Side-chain changes in an antibody against a 2Fe-2S ferredoxin-type protein

The target is a 2Fe-2S ferredoxin-type domain-containing protein from Gammaproteobacteria: MPQLNCIDPREQAIEVTFNPGETILQATHRAGVDGILAECGGGCSCATCHVILDHTWDGTLVGPSTQELDMLSFAVDPTPHSRLACQVELSDKHDGLSLSVAKRQY

The starting antibody Fv, numbered sequentially along its heavy (H:) and light (L:) chains, is: VH: QVQLVQSGAEVKKPGSSVKVSCKASGGTSRYYYIHWVRQAPGQGLEWIGRIFPFTGTANYNQKFKGRATITADKSTSTAYMELSSLRSEDTAVYYCARDEVFSGTGFDYWGQGTLVTVSS VL: QIQLTQSPSSLSASVGDRVTITCSASSSVGNIYWYQQKPGKAPKAWIYYTNNLQSGVPSRFSGSGSGTDYTLTISSLQPEDFATYYCQQLNYPPDTFGGGTKVEIK

Here is the predicted structure of the unmutated complex.
């Protein structure tokens, strides 16, 4: 099973198995990763599923839509590698992807 | 400033192993990969693998899987690369290099290199 | 794995010349990174994300490209620019480097 390497807001490393086709939000919530609030339930109408991705994976991911970029502008301390977890779909080529949950969602 | 200091040059016989160290100092980042890259005399650069010291997770170029072992000791900020079953074609300068995971701009800091010579 | 083919493998040029080095990938990559290496020294990070100069890199250097075709350009060659330049991709494991382009004094 492919896995994510998640660093939660307490700087704990968590390996999260995922099924190809899932979003980062779906996989991390199933695994109980702390700190991803997703107040809108993954509808891309909030900025509370903010994660920072490993910079090397940009070429393997579908880039953010204009809607995601707009929502990211409301995230706490966004970076060039910030994404909304609900908007990042995973495939088997993303096995070993590292991400950090934003320290604060608000 | 970040600095990577590697262990000294080694001369080895075919069939033996070598273990090269890479000590990181300076800087404030906790989330970086240490990569291992080699350069045979007069040749280009070849990626061996990497480790994420924070998690201990290592990834390898398939060419070296089974012969290379990359480890890290977080308490000393030191990464190690061990290459077994050495052959003459493993003669190279071995570099460690750093890449920040979440904010990286490529391999931004490199060690000075460790010459490993494999000869009978 | 992704093969990176640099062209030319070596070139001779005079101070003041415009120099262009190409890096062609066997399949599409997200970004190309460039390194400068002088004899007896470790490589130095030079250009990241295709077109961004590392700190301290002179503005006469530039990078461009997308997909499979990338370039490094020196607008007016200086004595300190004589070195070997390597391109790299790190989006698709294993990380791969081009074969290098040696820039020599004419």
């Amino acid at each position: 099973m492919p896995q994510l390497n998640c660093i939660d807001p307490r700087e704990q490393a968590i390996e999260v198995t995922f099924n190809p086709g899932e979003t980062i939000l779906q996989a991390t919530h199933r695994a109980g990763v702390d700190g991803i609030l997703a107040e809108c339930g993954g509808g891309c109408s909030c900025a509370t599923c903010h994660v920072i991705l490993d910079h090397t994976w940009d070429g393997t991911l579908v880039g953010p839509s204009t809607q995601e970029l707009d929502m990211l502008s409301f995230a706490v301390d966004p970076t060039p590698h910030s994404r909304l977890a609900c908007q990042v779909e995973l495939s088997d080529k993303h096995d070993g992807l590292s991400l950090s949950v934003a320290k604060r969602q608000y | 400033q970040v600095q990577l200091v590697q262990s000294g040059a080694e001369v080895k016989k075919p069939g033996s192993s070598v273990k090269v160290s890479c000590k990181a100092s300076g800087g404030t980042s906790r989330y970086y990969y240490i990569h291992w890259v080699r350069q045979a005399p007069g040749q280009g650069l070849e990626w061996i693998g990497r480790i994420f010291p924070f998690t201990g997770t290592a990834n390898y170029n398939q060419k070296f899987k089974g012969r290379a072992t990359i480890t890290a000791d977080k308490s000393t900020s030191t990464a190690y690369m061990e290459l077994s079953s050495l052959r003459s074609e493993d003669t190279a300068v071995y570099y460690c290099a750093r890449d920040e995971v979440f904010s990286g701009t490529g391999f931004d800091y490199w060690g000075q290199g460790t010459l490993v010579t494999v000869s009978s | 794995q992704i093969q990176l083919t640099q062209s030319p493998s070596s070139l001779s040029a005079s101070v003041g010349d415009r120099v262009t080095i190409t890096c062609s990938a066997s399949s599409s990559v997200g970004n190309i990174y460039w390194y400068q290496q002088k004899p007896g020294k470790a490589p130095k990070a030079w250009i990241y994300y295709t077109n961004n100069l590392q700190s301290g890199v002179p503005s006469r250097f530039s990078g461009s490209g997308s997909g499979t075709d990338y370039t490094l350009t020196i607008s007016s060659l200086q004595p300190e620019d004589f070195a070997t330049y390597y391109c790299q991709q790190l989006n698709y494991p294993p990380d791969t480097f081009g074969g290098g382009t040696k820039v020599e004094i004419k």

All structures and effects on binding are computed by a model rather than measured.

The first variant makes the change H:Y31W in CDR-H1. The tyrosine lies against I7 and E11 of the target, whose residues carry no prefix, and hydrogen-bonds to E11. With H:Y31W, predicted affinity falls sharply. Tryptophan still meets I7 but loses E11, and although new contacts form elsewhere, H:F52 leaves I7 and H:F54 leaves E11. The larger ring probably crowds this aromatic cluster, and the starting design stays.

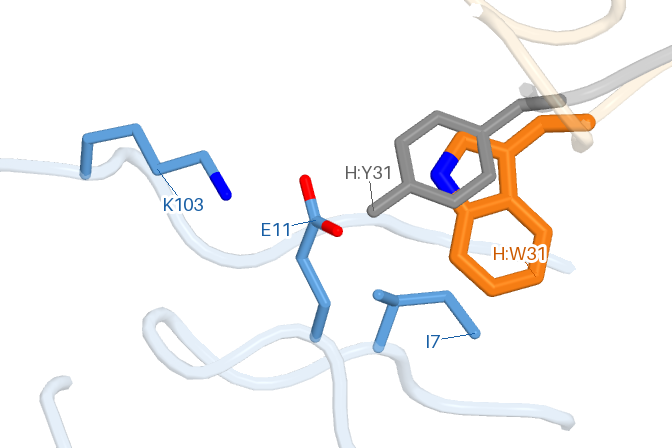
H:Y31W beside target I7, E11 and K103, with the old side chain gray, the new one orange and target residues blue. Dashes in these pictures mark polar contacts in a single prediction; the discussion ignores those that don't recur across predictions.

H:G104P alters a CDR-H3 glycine whose backbone hydrogen-bonds to target H55. Under this change, the interface is expected to become neither stronger nor weaker. Proline rests against H55 and H81, but the backbone bond disappears, as do the bonds from L:Y49 to both histidines. Gains and losses seem to cancel, and the glycine is kept.

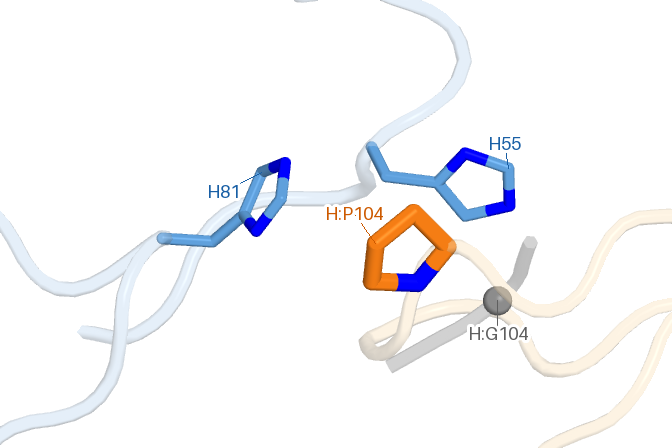
H:G104P with target H55 and H81.

In CDR-L3, L:N91Y replaces an asparagine that hydrogen-bonds to the backbone of target T56. The prediction is that affinity goes up. Tyrosine lies along T56, D58 and G59 in a helical stretch of the target, and neighboring L:L90 gains contact with H55. A broad ring covering this surface appears to be worth more than a small amide's hydrogen bond. This variant becomes the best design so far.

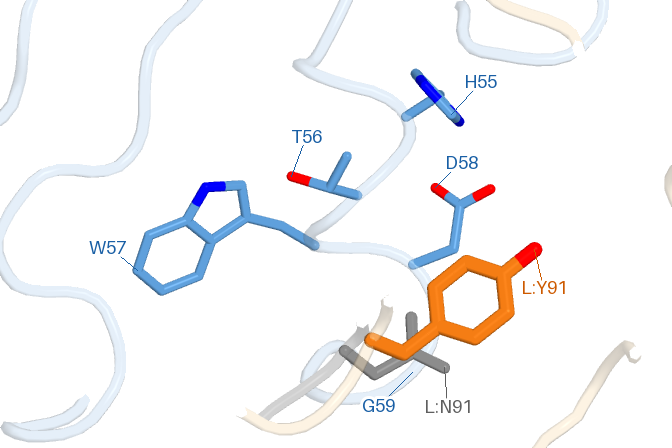
L:N91Y with the target stretch from H55 to G59.

H:Y31F removes the hydroxyl from the tyrosine that touches target I7 and hydrogen-bonds to E11. By the model's reckoning, this variant binds about as well as the best design so far. Phenylalanine cannot make the bond, but its ring sits against both I7 and E11. The hydroxyl therefore seems to add little net benefit, and the change is not adopted.

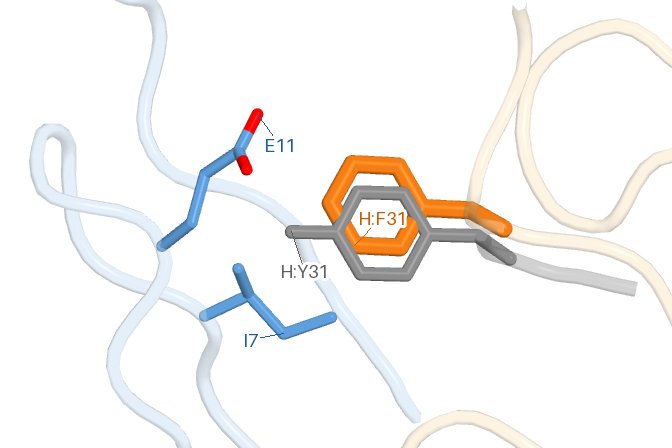
H:Y31F with target I7 and E11.

H:F54L exchanges a CDR-H2 ring that rests on target I7 for a smaller, branched side chain. Grafting it onto the best design so far is predicted to loosen the antibody's grip greatly. The model finds no reliable placement for this variant, so there are no contacts to explain the loss. The ring may help seat the antibody in this particular sequence background, and it is retained.

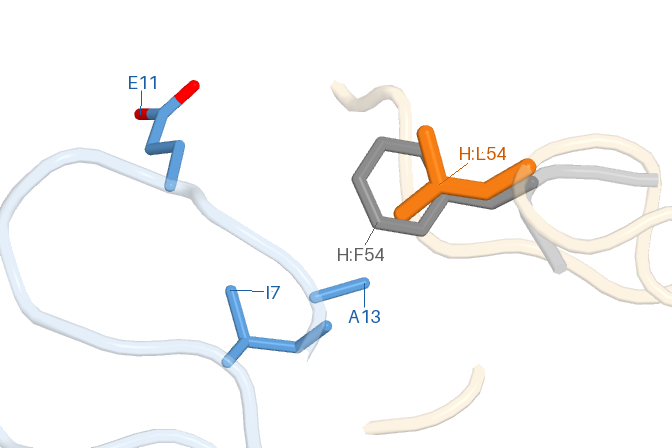
H:F54L with target I7, E11 and A13.

H:Y31K puts a positive charge in place of the tyrosine that contacts target I7 and hydrogen-bonds to E11. In silico, this should raise affinity. Lysine keeps the contact with I7 and forms a salt bridge with E11, although it also approaches the like charge of target K103. Given the results for phenylalanine and tryptophan, the likely advantage is a slender chain that covers I7 while delivering a charge to E11. The change is carried forward alongside L:N91Y.

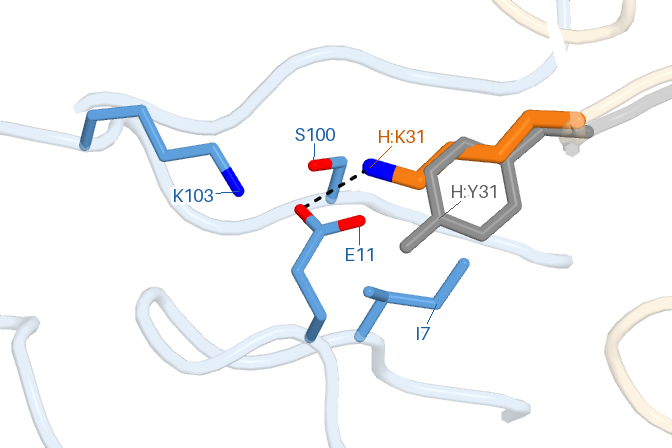
H:Y31K with target I7, E11, S100 and K103.

H:G106L adds a side chain to a CDR-H3 glycine that only grazes target H55. With this change, computed affinity drops steeply. Leucine finds no lasting partner on the target, while H:R30 loses its salt bridge with E11, L:Y91 leaves T56 and L:Y92 leaves T60. Such scattered losses suggest that the added bulk distorts the loop or shifts how the antibody sits. The glycine stays.

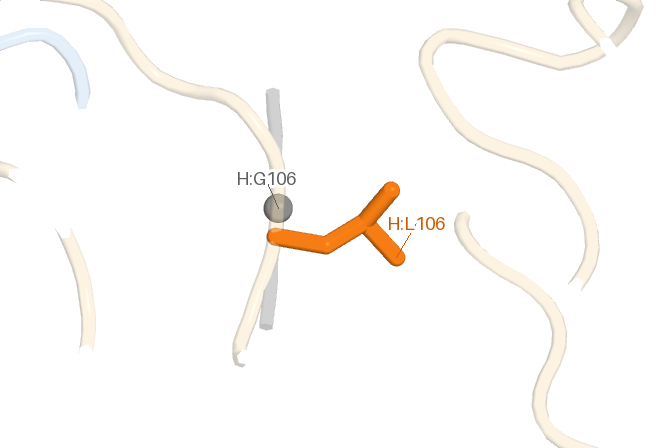
H:G106L, with no target residue near enough to be drawn.

In CDR-H1, H:Y33N shortens a residue that both presses against target D54 and hydrogen-bonds to it. Under this change, the modelled interface becomes much weaker. Asparagine only skims D54, H55 and T56, and both L:L90 and L:Y91 lose contact with T56. New polar contacts, including a salt bridge from H:R50 to D54, do not compensate. Tyrosine is kept, its value probably lying in the reach to cover D54 and bond to it at once.

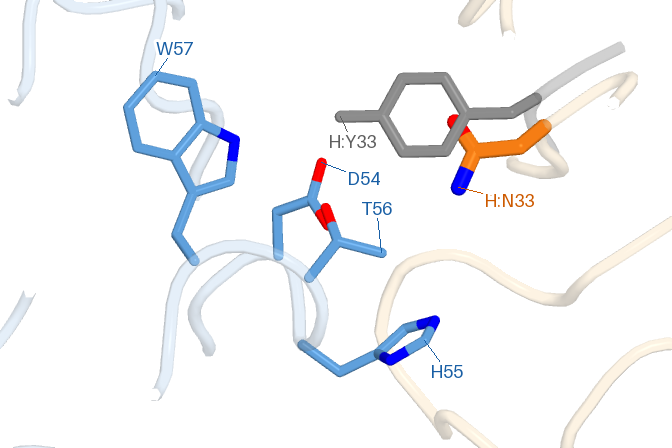
H:Y33N with target D54, H55, T56 and W57.

H:F52V trims a CDR-H2 phenylalanine that leans on target I7. Predicted affinity goes down by a wide margin. No dependable arrangement of the complex emerges, so the new contacts are unknown. Valine is hydrophobic too, but it is plausibly too short to fill the ring's space beside I7. The change is dropped.

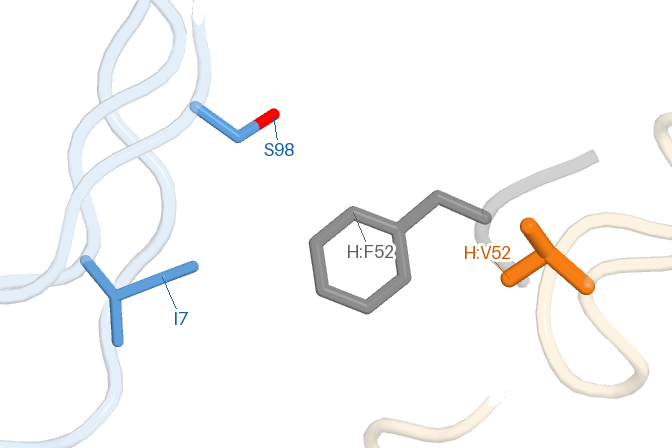
H:F52V with target I7 and S98.

L:Y91N restores the original asparagine where tyrosine now covers target T56, D58 and G59. The model rates this variant a weaker binder than the best design so far. Asparagine makes only glancing contact with those residues and T60, and L:L90 comes away from H55. The reversal supports the idea that the ring's coverage matters, with H:K31 present as well as without it. Tyrosine remains.

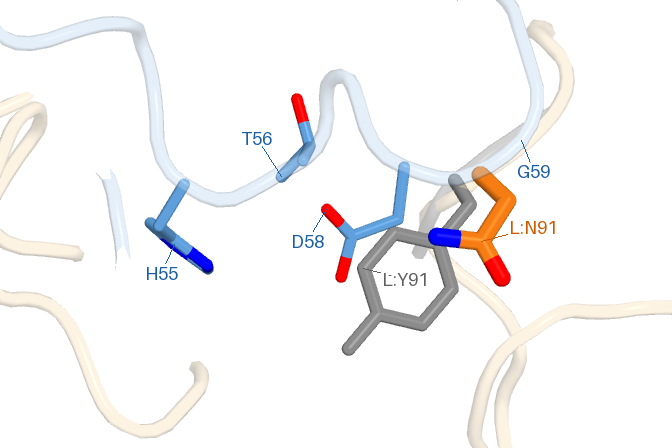
L:Y91N with target H55, T56, D58 and G59.

H:F102V changes the CDR-H3 residue that nestles among target I7, I52, L53, D54, S98, L99 and S100. Placing it in the best design so far is expected to weaken the hold on the target severely. The model cannot settle on a bound structure. Phenylalanine spans a largely strand-built surface with several hydrophobic residues, and valine probably leaves too much of it uncovered. The variant is set aside.

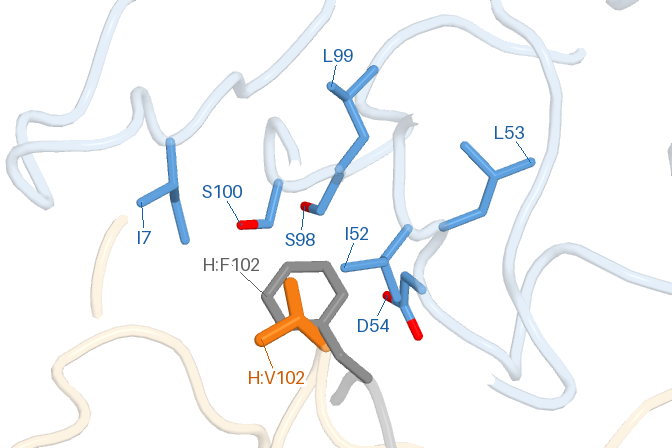
H:F102V with target I7, I52 to D54 and S98 to S100.

H:F102T puts a small polar residue in place of the same ring, amid target I7, I52 to D54 and S98 to S100. In silico, it should lower affinity greatly. Again there is no trustworthy structure to inspect. Threonine has roughly the shape of valine, so the two results together suggest that losing the large ring is the problem, whatever the polarity of its replacement. H:F102 is retained.

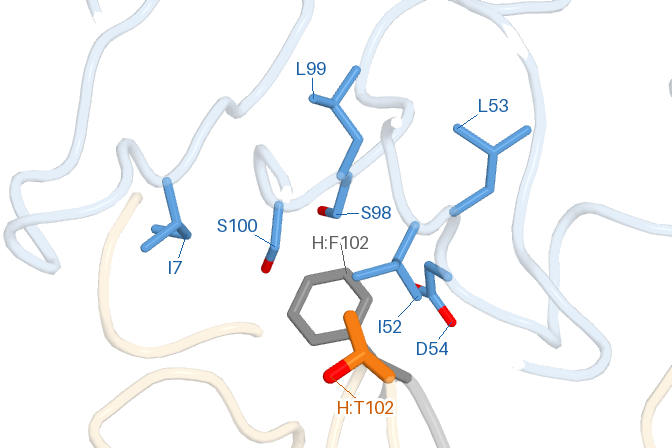
H:F102T with target I7, I52 to D54 and S98 to S100.

In CDR-L1, L:N31R replaces an asparagine that has no stable contact with the target. With this change, predicted affinity rises. Arginine forms a salt bridge with target D58 and a hydrogen bond to the backbone of H55. Nearby, L:Y91 gains a backbone bond to G59 as L:Y92 loses its bond there, and L:L90 and L:Y91 release T56. The long, positive side chain probably helps by reaching partners that asparagine cannot. It joins the best design so far.

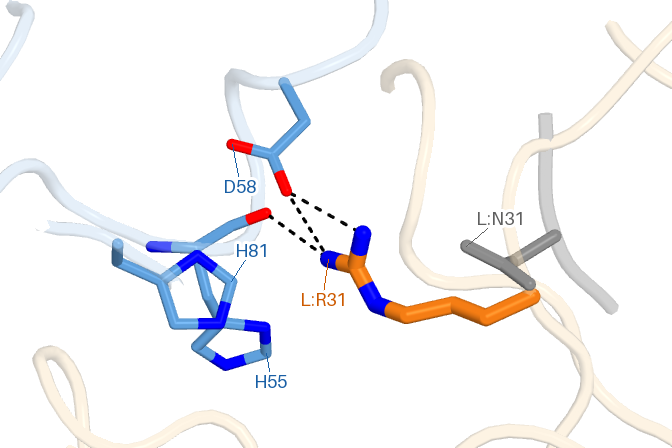
L:N31R with target H55, D58 and H81.

H:F52Y adds a hydroxyl to the CDR-H2 ring lying against target I7. Under this change, the interface is predicted to become far weaker. Tyrosine merely brushes I7 and S98, and L:Y92 loses contact with T60. The hydroxyl may lack room or a bonding partner and so displace the ring. Taken with valine, this suggests a site closely fitted to phenylalanine, which stays.

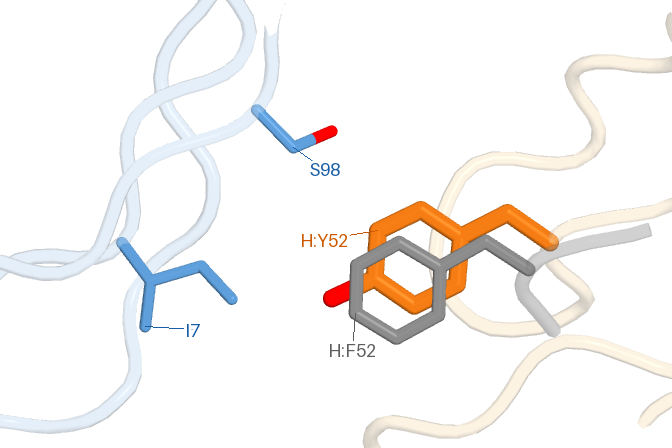
H:F52Y with target I7 and S98.

H:R30K swaps one positive residue for another in CDR-H1. The arginine pairs with target E11 in the starting design but has no persistent contact in the best design so far. As the model judges it, the variant binds about equally well. Lysine also stays clear of the target, which probably explains the indifference. The arginine is left in place.

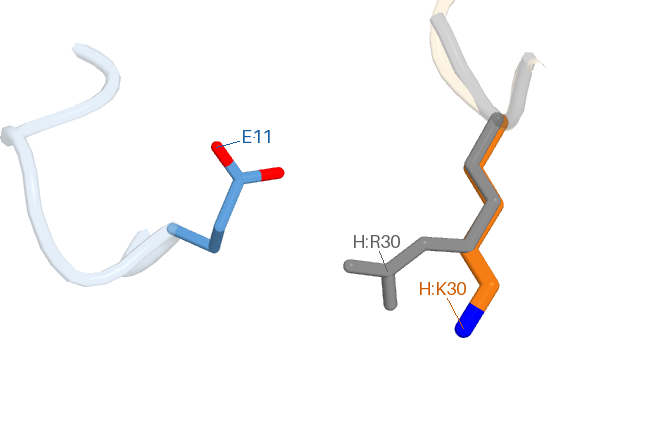
H:R30K with target E11.

L:L90R introduces a charge in CDR-L3, where leucine sits against target H55. Adding it to the best design so far loosens the predicted grip considerably. Arginine hydrogen-bonds to H55, but the leucine's close fit is gone, and H:D99 no longer lies against that histidine. The new bond probably cannot repay the cost of fitting a long, charged group into this space. Leucine is kept.

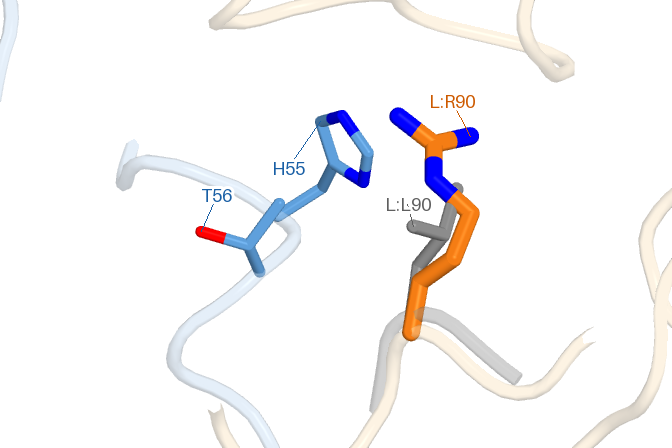
L:L90R with target H55 and T56.

H:F54L is tried again, now in a design carrying H:K31 and L:R31, where the phenylalanine touches target I7 and E11. In silico, the change should leave affinity about where it is. Leucine holds on to I7, while H:F52 and H:K31 lose it. H:K31 trades its salt bridge for simple contact with E11 and a hydrogen bond to S100, and H:T55 reaches N5. This rearrangement may offset the missing ring, and the contrast with the earlier attempt suggests that the cost depends on the surrounding sequence. The change is not adopted.

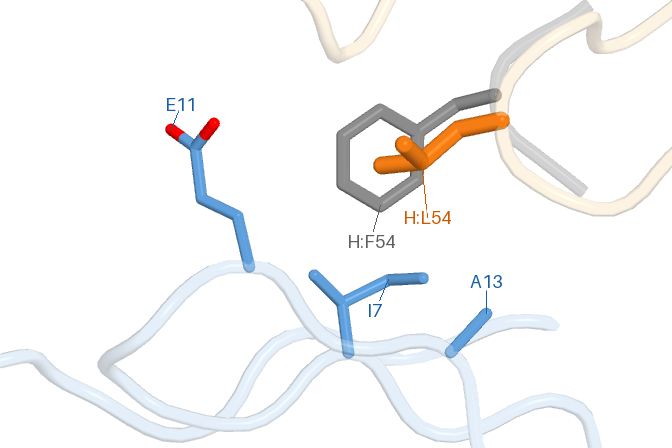
H:F54L with target I7, E11 and A13.

The best design overall is H:Y31K/L:N31R/L:N91Y, predicted to bind far better than the starting antibody: VH: QVQLVQSGAEVKKPGSSVKVSCKASGGTSRKYYIHWVRQAPGQGLEWIGRIFPFTGTANYNQKFKGRATITADKSTSTAYMELSSLRSEDTAVYYCARDEVFSGTGFDYWGQGTLVTVSS VL: QIQLTQSPSSLSASVGDRVTITCSASSSVGRIYWYQQKPGKAPKAWIYYTNNLQSGVPSRFSGSGSGTDYTLTISSLQPEDFATYYCQQLYYPPDTFGGGTKVEIK

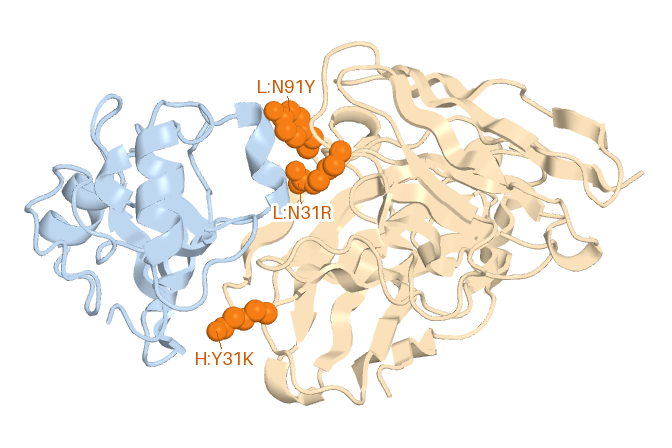
The whole final complex, with the target pale blue, the binder pale orange and the side chains that differ from the start as orange spheres.

The predictions favor a binder built around aromatic side chains. H:F102 covers the surface formed by target I7, I52 to D54 and S98 to S100, H:F52 fits against I7, and H:Y33 both covers and bonds to D54. H:F54 adds contact with I7 and E11 and is a safer choice than leucine, which is tolerated in only one of the backgrounds tried. Along the target's helical stretch, the model prefers leucine at L:90 against H55 and a broad ring at L:91 over D58 and G59. H:D99 and H:V101 also bond to H55, H:R50 to T56 and L:Y49 to H81, though no variant tests these positions.

Positive charge is favored where a long side chain can reach an acidic partner, as lysine at H:31 does with E11 and arginine at L:31 does with D58. The predictions argue against shrinking the rings at H:33, H:52 or H:102, adding a hydroxyl at H:52, introducing the bulk of tryptophan at H:31 or leucine at H:106, and replacing the nonpolar contact at L:90 with arginine.